# Reshaping a minibinder against 5-hydroxyisourate hydrolase

Our target is a bacterial 5-hydroxyisourate hydrolase.

Target sequence: MSQAQSRGPDCASRTRAGGSAATERHLAGGRLTTHVLDTANGMPARGLRLTLSFLTDVGSAPLKTLLTNGDGRCDAPLLEGDDLRPGWYEIAFDVGSYYAGLGRTEEDGFLGIVPVRFQVTNWQAHYHVPLLVAPFGYSTYRGS

Starting binder: SIEVEPFDADSDEDIRQLEEIIEELARKAAAGSREAADLYRLLRATLEVLRSDPSAVGEITVVMARIQ

Co-folded model of the target and the binder:
């Protein structure tokens, strides 16, 4: 087990087969997280719907849909352990419905679904993909 | 109109451009534009992330409406 059999396609198999030691836990410690901040109101974006998808040559494969919690986060990582495979992902943030629910409908939802696409190359890394949002704009970046 | 600006956190020119946009939004917000005020807060928060998150890598993507 001293060698790094950390090939991405086998991450799920190794996790199923042998997650056991602190060292293995460290090596399989990758995860995907997000955080949504409503900068126009100066608060976390609570109750914002998002959909995580895995992107393939033939289209998107939805993995999860959930609502952000009171801190604008997910209660658990979006993906962790063997679920975090190398490849391209999309988080689609339903910003339009979020602001509509707060009464910001008079300006017609300028933003609707905000898709953020990113590549996971290191399945052991922490990928943090946050969204800063206002009714007429957003910013995003990848942290770790 | 939509403006999409990839900003490199290590590029002095990109940071200067972001700061110039923030100053313009501040002037329009002071003149009463609610939309500019919302975008000003967005970009201020974005700049704060750039300064405070040493793990930020690569570009920051900003998409926003143009304010007339």
């Amino acid at each position: 087990m001293s060698q790094a059999q950390s090939r991405g396609p086998d991450c799920a198999s190794r996790t199923r087969a042998g997650g056991s030691a602190a060292t293995e836990r460290h090596l399989a410690g990758g995860r995907l997280t997000t955080h949504v901040l409503d900068t126009a109101n100066g608060m976390p974006a609570r109750g914002l719907r998002l959909t995580l998808s895995f992107l393939t040559d033939v289209g998107s494969a939805p993995l999860k849909t959930l609502l952000t919690n009171g801190d604008g986060r997910c209660d658990a990582p979006l993906l962790e352990g063997d679920d975090l495979r190398p490849g391209w992902y999309e988080i689609a943030f339903d910003v339009g419905s979020y602001y509509a629910g707060l009464g910001r409908t008079e300006e017609d939802g300028f933003l609707g679904i905000v898709p953020v696409r990113f590549q996971v190359t290191n399945w052991q890394a922490h990928y943090h993909v946050p969204l800063l949002v206002a009714p007429f704009g957003y910013s995003t970046y990848r942290g770790s | 109109s939509i403006e999409v600006e990839p900003f490199d956190a290590d590029s002095d020119e990109d940071i200067r451009q972001l700061e110039e946009i923030i100053e313009e939004l501040a002037r329009k917000a002071a003149a009463g534009s609610r939309e500019a005020a919302d975008l000003y807060r967005l970009l201020r928060a974005t700049l704060e992330v750039l300064r405070s998150d040493p793990s930020a890598v690569g570009e920051i993507t900003v998409v926003m409406a143009r304010i007339q």

Every structure and every effect on binding here comes from computation, and none has been measured.

## The second helix and second strand

We begin with Glu35→Lys/Ile60→Met, and computed binding goes up. Glu35, on the binder's second helix, sits near the target's Glu107. Lysine removes that pairing of negative charges and still rests against target Phe136. On the second strand, methionine takes over isoleucine's contact with target Tyr141. Charge relief could explain the gain, though the swaps arrive together and binder Arg34 loses a salt bridge to target Glu106. We carry both forward as the best design so far.

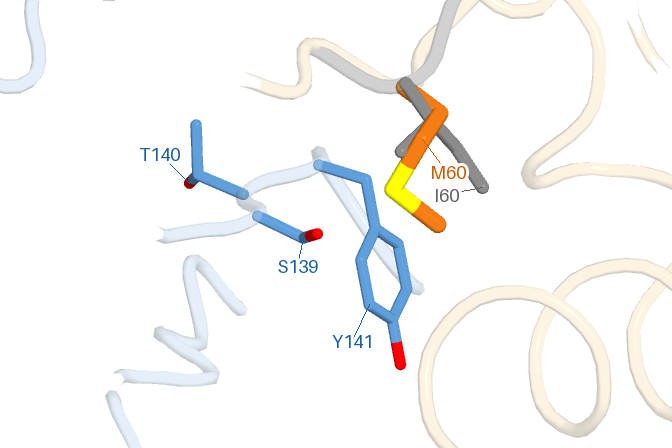
Ile60→Met with target Ser139, Thr140 and Tyr141, the old side chain in gray, the new in orange and the target residues in blue. Each close-up shows one of several predicted models, with close polar atoms joined by dashes; a bond that most other predictions lack is treated as absent in the text.

Next comes Ala56→Leu/Glu59→Arg, which leaves predicted affinity about where it was. Leucine, in a binder loop, meets target Tyr141 just as alanine does. On the strand, arginine turns a glancing contact into a hydrogen bond with the backbone of target Arg142. So an added hydrogen bond need not bring a gain, and we keep neither swap.

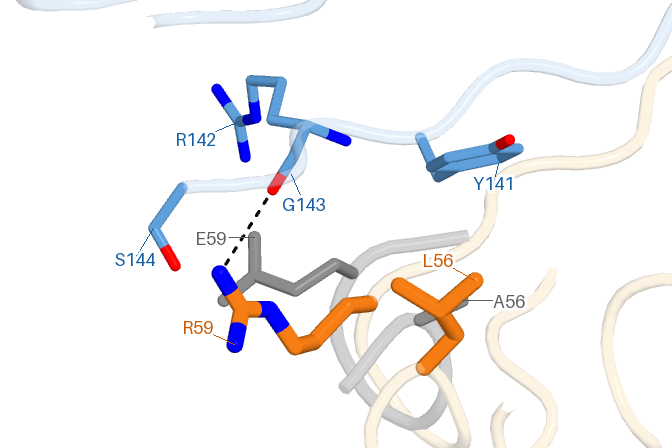
Ala56→Leu/Glu59→Arg with the target stretch from Tyr141 to Ser144.

What about Leu42→His/Val49→Leu? The predicted effect is negative. Leu42 reaches from the helix into a patch formed by target Leu132, Val133, Ala134, Gly137 and Tyr138. Histidine keeps much of that contact and adds hydrogen bonds to target Thr39 and Ser139, but burying a polar ring may cost more than those bonds repay. Leucine at 49 also gives up valine's contact with target Tyr141, so either swap could be responsible.

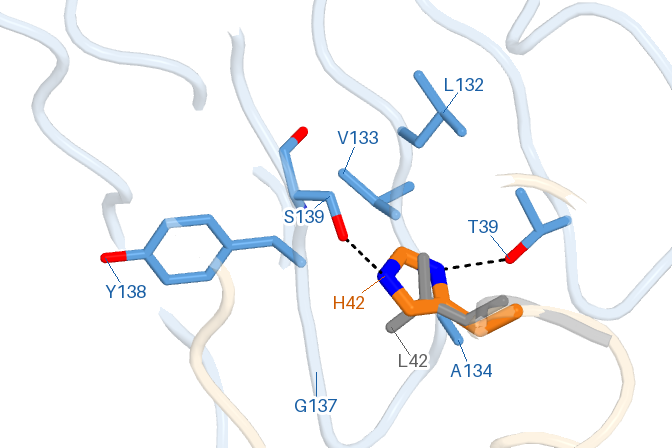
Leu42→His with target Thr39, Leu132, Ala134, Tyr138 and Ser139.

With Leu39→Trp/Met60→Phe, computed binding goes down sharply. Tryptophan, on the helix, stays against target Phe136 and reaches Gly137 too. Phenylalanine, on the strand, adds target Thr140 to the existing Tyr141 contact. The contacts alone don't explain the drop, although large, rigid rings may be hard to accommodate where slimmer side chains fit.

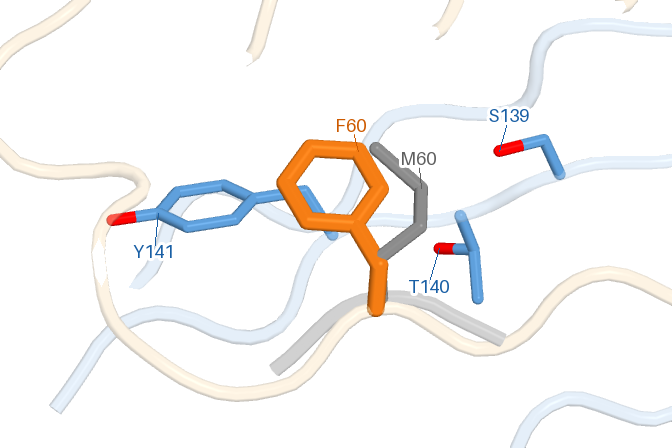
Met60→Phe with target Ser139, Thr140 and Tyr141.

Now take Arg34→Val/Leu39→Arg, both on the helix. Predicted affinity decreases greatly. Valine removes a positive charge near target Arg104, along with any lasting target contact at that position. Arginine at 39 still lies against target Phe136, but neighboring binder Asp38 loses its packing with target Ala40 and Pro135. Perhaps a long, charged side chain at a hydrophobic contact unsettles this part of the helix.

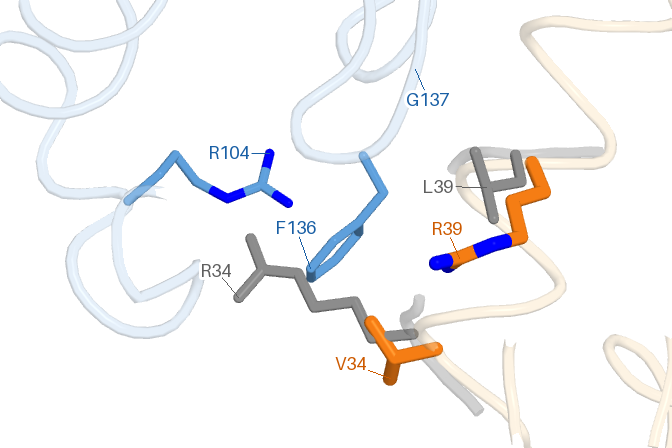
Arg34→Val/Leu39→Arg with target Arg104, Phe136 and Gly137.

The next round is Leu39→Ile/Thr61→His, and its predicted effect is neutral. Isoleucine offers target Phe136 a hydrocarbon side chain of the same size as leucine. Binder position 61 pairs with target Thr140 through a hydrogen bond between backbones, which histidine makes too. With both interactions preserved, a tie makes sense, and the best design so far stands.

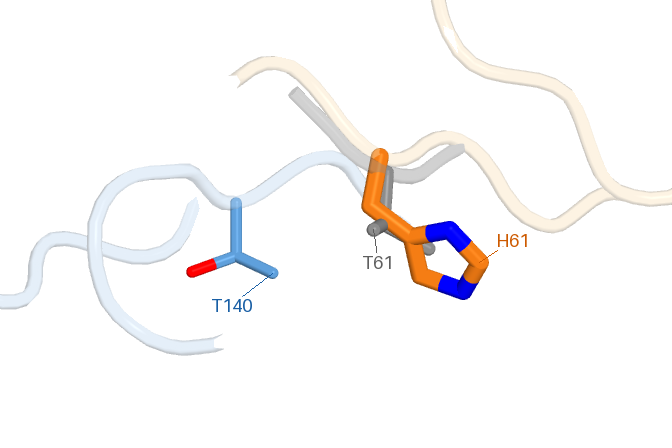
Thr61→His with target Thr140.

## Around target Phe110 and Phe136

Farther along the second strand we try Met64→Asn/Ala65→Asp, and the predicted effect is strongly negative. Ala65 nestles against target Phe110 and Phe136 and makes a backbone hydrogen bond with the latter. Aspartate loses that bond and only grazes Phe110, while asparagine loses the faint contacts of Met64. A plausible reading is that a short, charged side chain is poorly hydrated beside those rings, loosening this end of the strand.

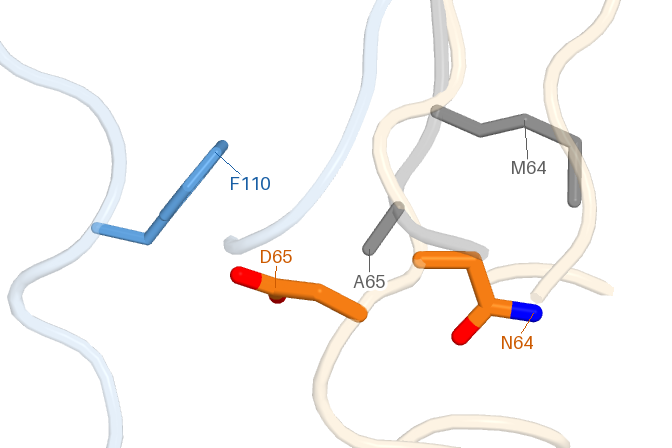
Met64→Asn/Ala65→Asp with target Phe110, the old binder overlaid on the new pose.

Consider Val4→Trp/Ala65→Lys. Computed binding hardly moves. On the binder's first strand, tryptophan extends valine's contact with target Phe110 to Leu111, Phe136 and Gly137. Lysine retains alanine's aromatic contacts and its backbone bond. Position 65 can therefore hold a charged residue, at least in this pair, perhaps because lysine's long hydrocarbon stem keeps the charge clear of the rings. Neither swap is adopted.

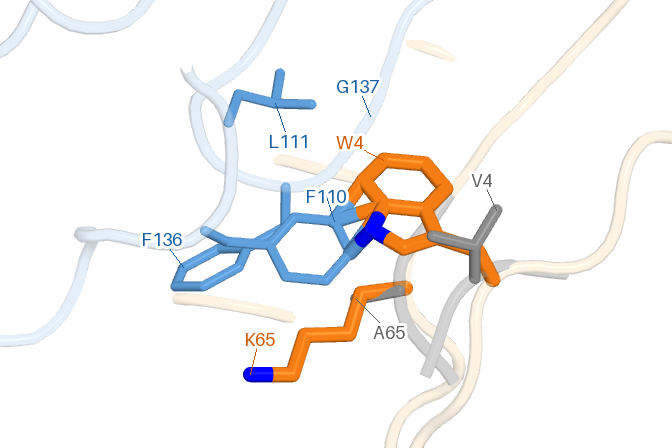
Val4→Trp/Ala65→Lys with target Phe110, Leu111, Phe136 and Gly137.

## The rim and the target's Thr39–Ala40 loop

For Arg34→Leu/Glu59→Asp, predicted affinity is essentially unchanged. Leucine gives up both the packing and the likely repulsion between binder Arg34 and target Arg104. Aspartate, like glutamate, merely brushes target Thr140, Tyr141 and Arg142. We keep neither, but notice that Arg34 looks dispensable, which points toward Leu39→Arg as the likelier cause of the earlier drop with Arg34→Val.

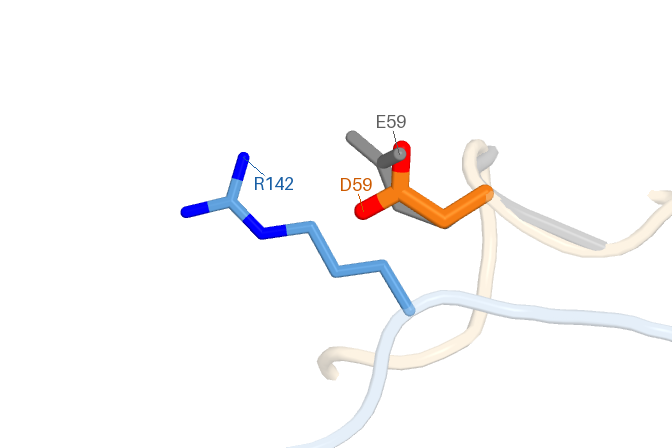
Glu59→Asp with target Arg142.

Then we have Leu39→Phe/Arg41→Glu, and computed binding goes down a long way. Phenylalanine maintains the contact with target Phe136. Arg41, however, donates a hydrogen bond from the helix to the backbone of target Ala40, and glutamate only skims target Thr39. The lost bond, the reversed charge and the larger ring are all candidates that this round cannot separate.

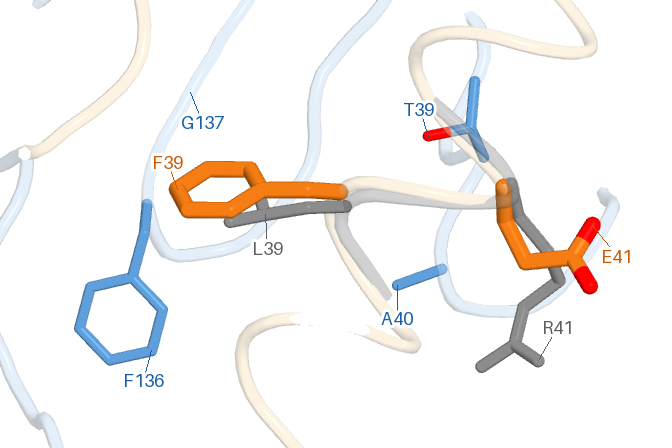
Leu39→Phe/Arg41→Glu with target Thr39, Ala40, Phe136 and Gly137.

Val4→Met/Arg41→Gln has no appreciable predicted effect. Methionine touches target Phe110 as valine does. Glutamine loses the bond to target Ala40, while binder Ala45 picks up a contact with target Thr39. Unless something compensates, that bond is not essential, so its loss alone probably doesn't explain the previous round. We leave both swaps behind.

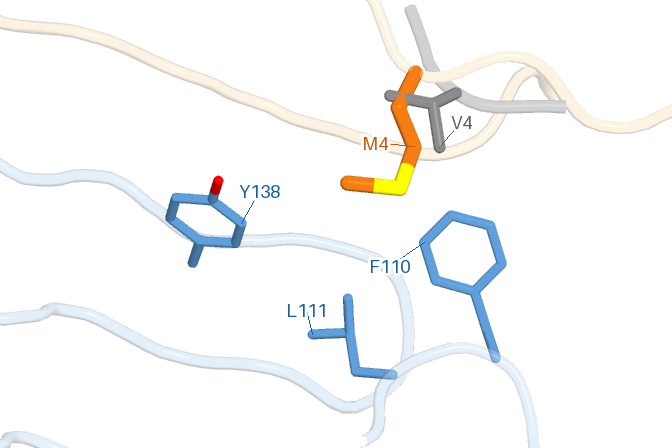
Val4→Met with target Phe110, Leu111 and Tyr138.

## Along the target's Tyr138–Thr140 strand and the adjoining helix contacts

Our next pair is Glu5→Tyr/Val62→Thr. Predicted affinity increases. Val62, on the second strand, makes only slight contact with target Tyr138 and Ser139. Threonine has nearly the same branched shape, but its hydroxyl forms a hydrogen bond to that serine. This is the most visible explanation, since neither residue at position 5, on the first strand, holds a target contact. Still, tyrosine could contribute indirectly. Both swaps join the best design so far.

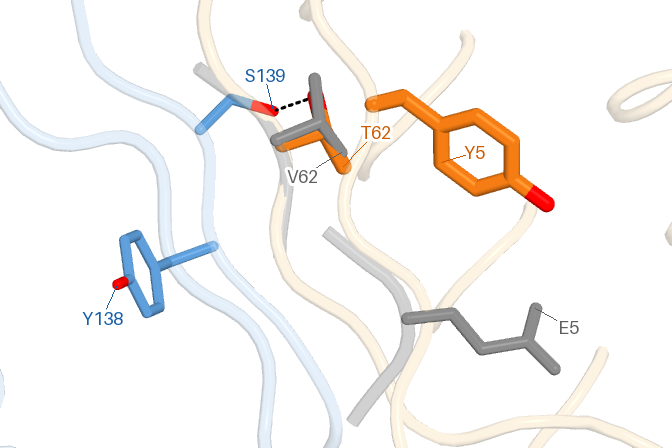
Glu5→Tyr/Val62→Thr with target Tyr138 and Ser139.

On that background, Leu39→Phe/Arg41→Val has a negative predicted effect. Phenylalanine again meets target Phe136, and valine trades the hydrogen bond to target Ala40 for packing against Thr39. Binder Arg34 loses its packing with target Arg104, as does binder Asp38 with target Ala40 and Pro135. Each design with an aromatic residue at 39 has fared worse, suggesting a shape restriction, though each carries another swap too.

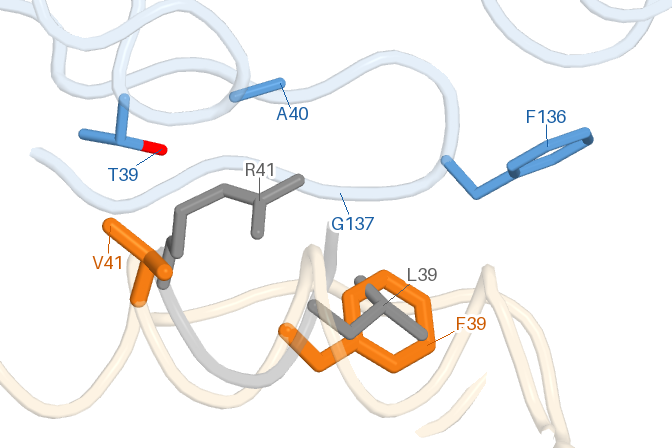
Leu39→Phe/Arg41→Val with target Thr39, Ala40, Phe136 and Gly137.

Suppose we make Ala45→Leu/Val63→Leu. Predicted affinity decreases steeply. On the helix, leucine firms up alanine's marginal contact with target Leu132. On the strand, leucine preserves both the packing and the backbone bond with target Tyr138. Binder Val57 loses its recently acquired contact with target Tyr141, but that hardly accounts for so large a drop. Crowding at 45 is possible, as is the loss of valine's preference for strands at 63.

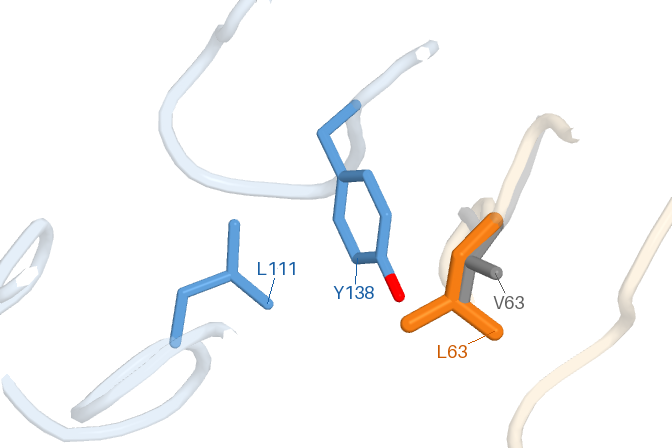
Val63→Leu with target Leu111 and Tyr138.

Lys35→Glu/Met60→Ile reverses our opening swaps, and computed binding stays about level. Glutamate still lies against target Phe136, this time without a close approach to Glu107. Isoleucine keeps target Tyr141 and adds Ser139. The earlier advantage thus seems to depend on the surrounding sequence, which now includes Tyr5 and Thr62. With no gain from reverting, we retain Lys35 and Met60.

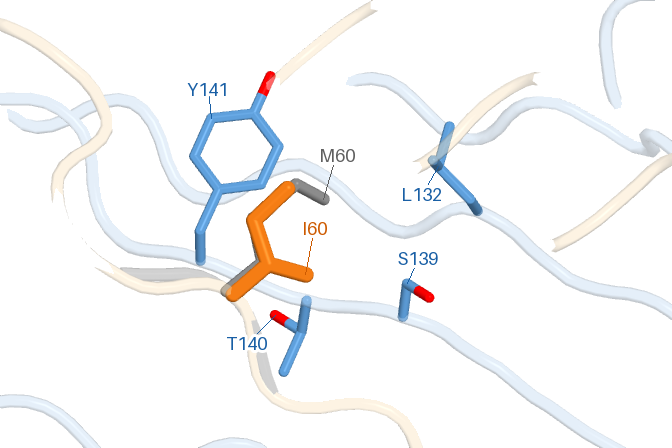
Met60→Ile with target Leu132, Ser139, Thr140 and Tyr141.

When we try Arg41→His/Ala65→Ile, computed binding goes down. Histidine loses the hydrogen bond to target Ala40 and scarcely reaches Thr39. Isoleucine retains the contacts with target Phe110 and Phe136, backbone bond included. Elsewhere, binder Asp38 comes near the like-charged target Glu107, and binder Val57 leaves target Tyr141. Because glutamine at 41 is tolerated without the Ala40 bond, these wider shifts may matter more.

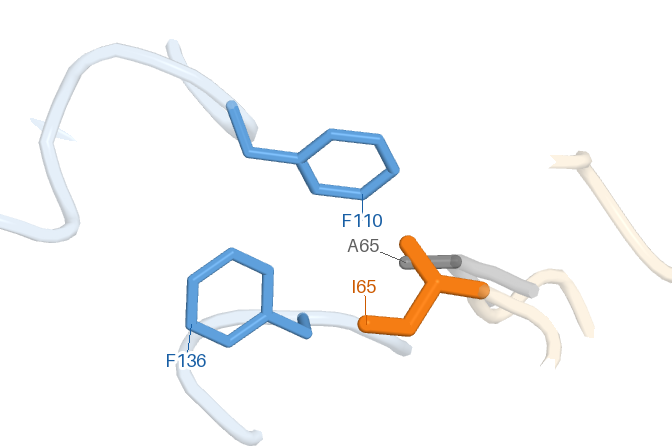
Ala65→Ile with target Phe110 and Phe136.

Now for Ala56→Tyr/Thr62→His, where we see a large decrease in predicted affinity. Tyrosine reaches target Tyr141, whereas alanine now only brushes Gly143, and the binder loop gains backbone bonds to target Arg142 and Ser144. But histidine gives up the hydrogen bond to target Ser139, and its backbone pairs with target Thr140 in place of binder Thr61. Binder Ile2 also leaves target Phe110. The strand pairing appears to shift, at a cost the new loop contacts apparently cannot cover.

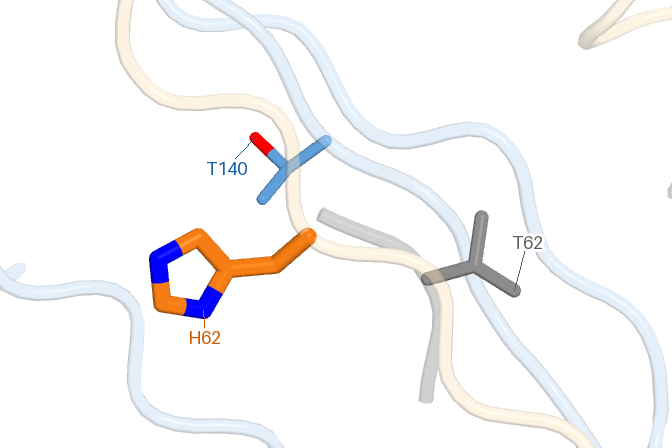
Thr62→His with target Thr140, the old binder overlaid on the new pose.

## The patch around target Leu132

Back on the helix, we make Leu42→Gln/Leu50→Trp, and the predicted effect is negative. Glutamine forms hydrogen bonds to target Ser139 and the backbone of Leu132, but loses leucine's packing with Leu132, Val133 and Gly137. Tryptophan reaches target Tyr141 from a previously unengaged position, while binder Arg34 and Asp38 lose packing contacts. As with histidine at 42, polar bonds seem a poor exchange for hydrophobic fit, though neither swap is tested alone.

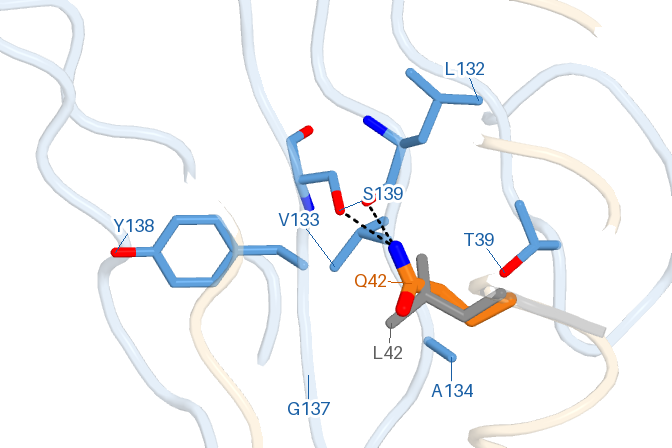
Leu42→Gln with target Thr39, Leu132, Val133, Ala134, Tyr138 and Ser139.

## The interface as a whole

The best design overall carries Glu5→Tyr/Glu35→Lys/Ile60→Met/Val62→Thr. Its predicted affinity is far higher than that of the starting binder, and its interface is modelled with confidence.

Final binder: SIEVYPFDADSDEDIRQLEEIIEELARKAAAGSRKAADLYRLLRATLEVLRSDPSAVGEMTTVMARIQ

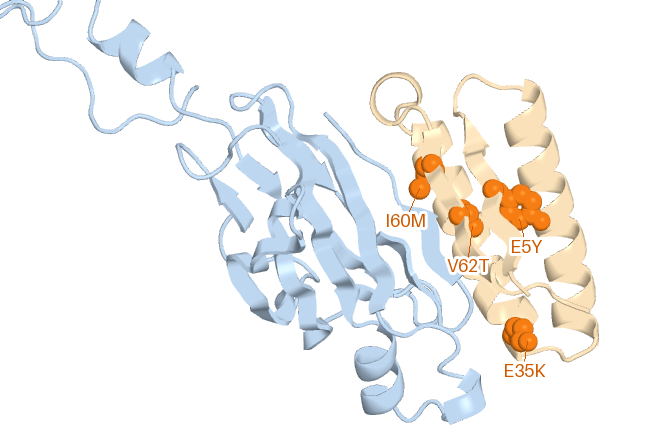
The final complex, with the target in pale blue, the binder in pale orange and the side chains that differ from the start as orange spheres.

So what does this target want? The predictions favor a binder strand whose backbone pairs at positions 61, 63 and 65 with target Thr140, Tyr138 and Phe136. Along it, they favor methionine or isoleucine at 60 against target Tyr141, threonine at 62 to bond with target Ser139, valine at 63, and alanine at 65, where lysine is also tolerated.

On the helix, they favor medium-sized aliphatic side chains: leucine at 42 in the hydrophobic patch, and leucine or isoleucine at 39 against target Phe136. Around these, the binder retains Asp38 in a salt bridge with target Arg104, Thr46 bonded to target Ser139, and Ile2 against target Phe110, although none of those three is varied. Position 41 accepts arginine or glutamine, and 4, 34 and 59 look permissive.

Since every round pairs two swaps, the warnings are inferences. The predictions lean against aromatic or positively charged residues at binder position 39, polar residues at 42, aspartate at 65, and extra bulk at 45, 60, 62 or 63. Above all, they favor preserving the strand pairing and the hydrophobic fit over simply adding contacts.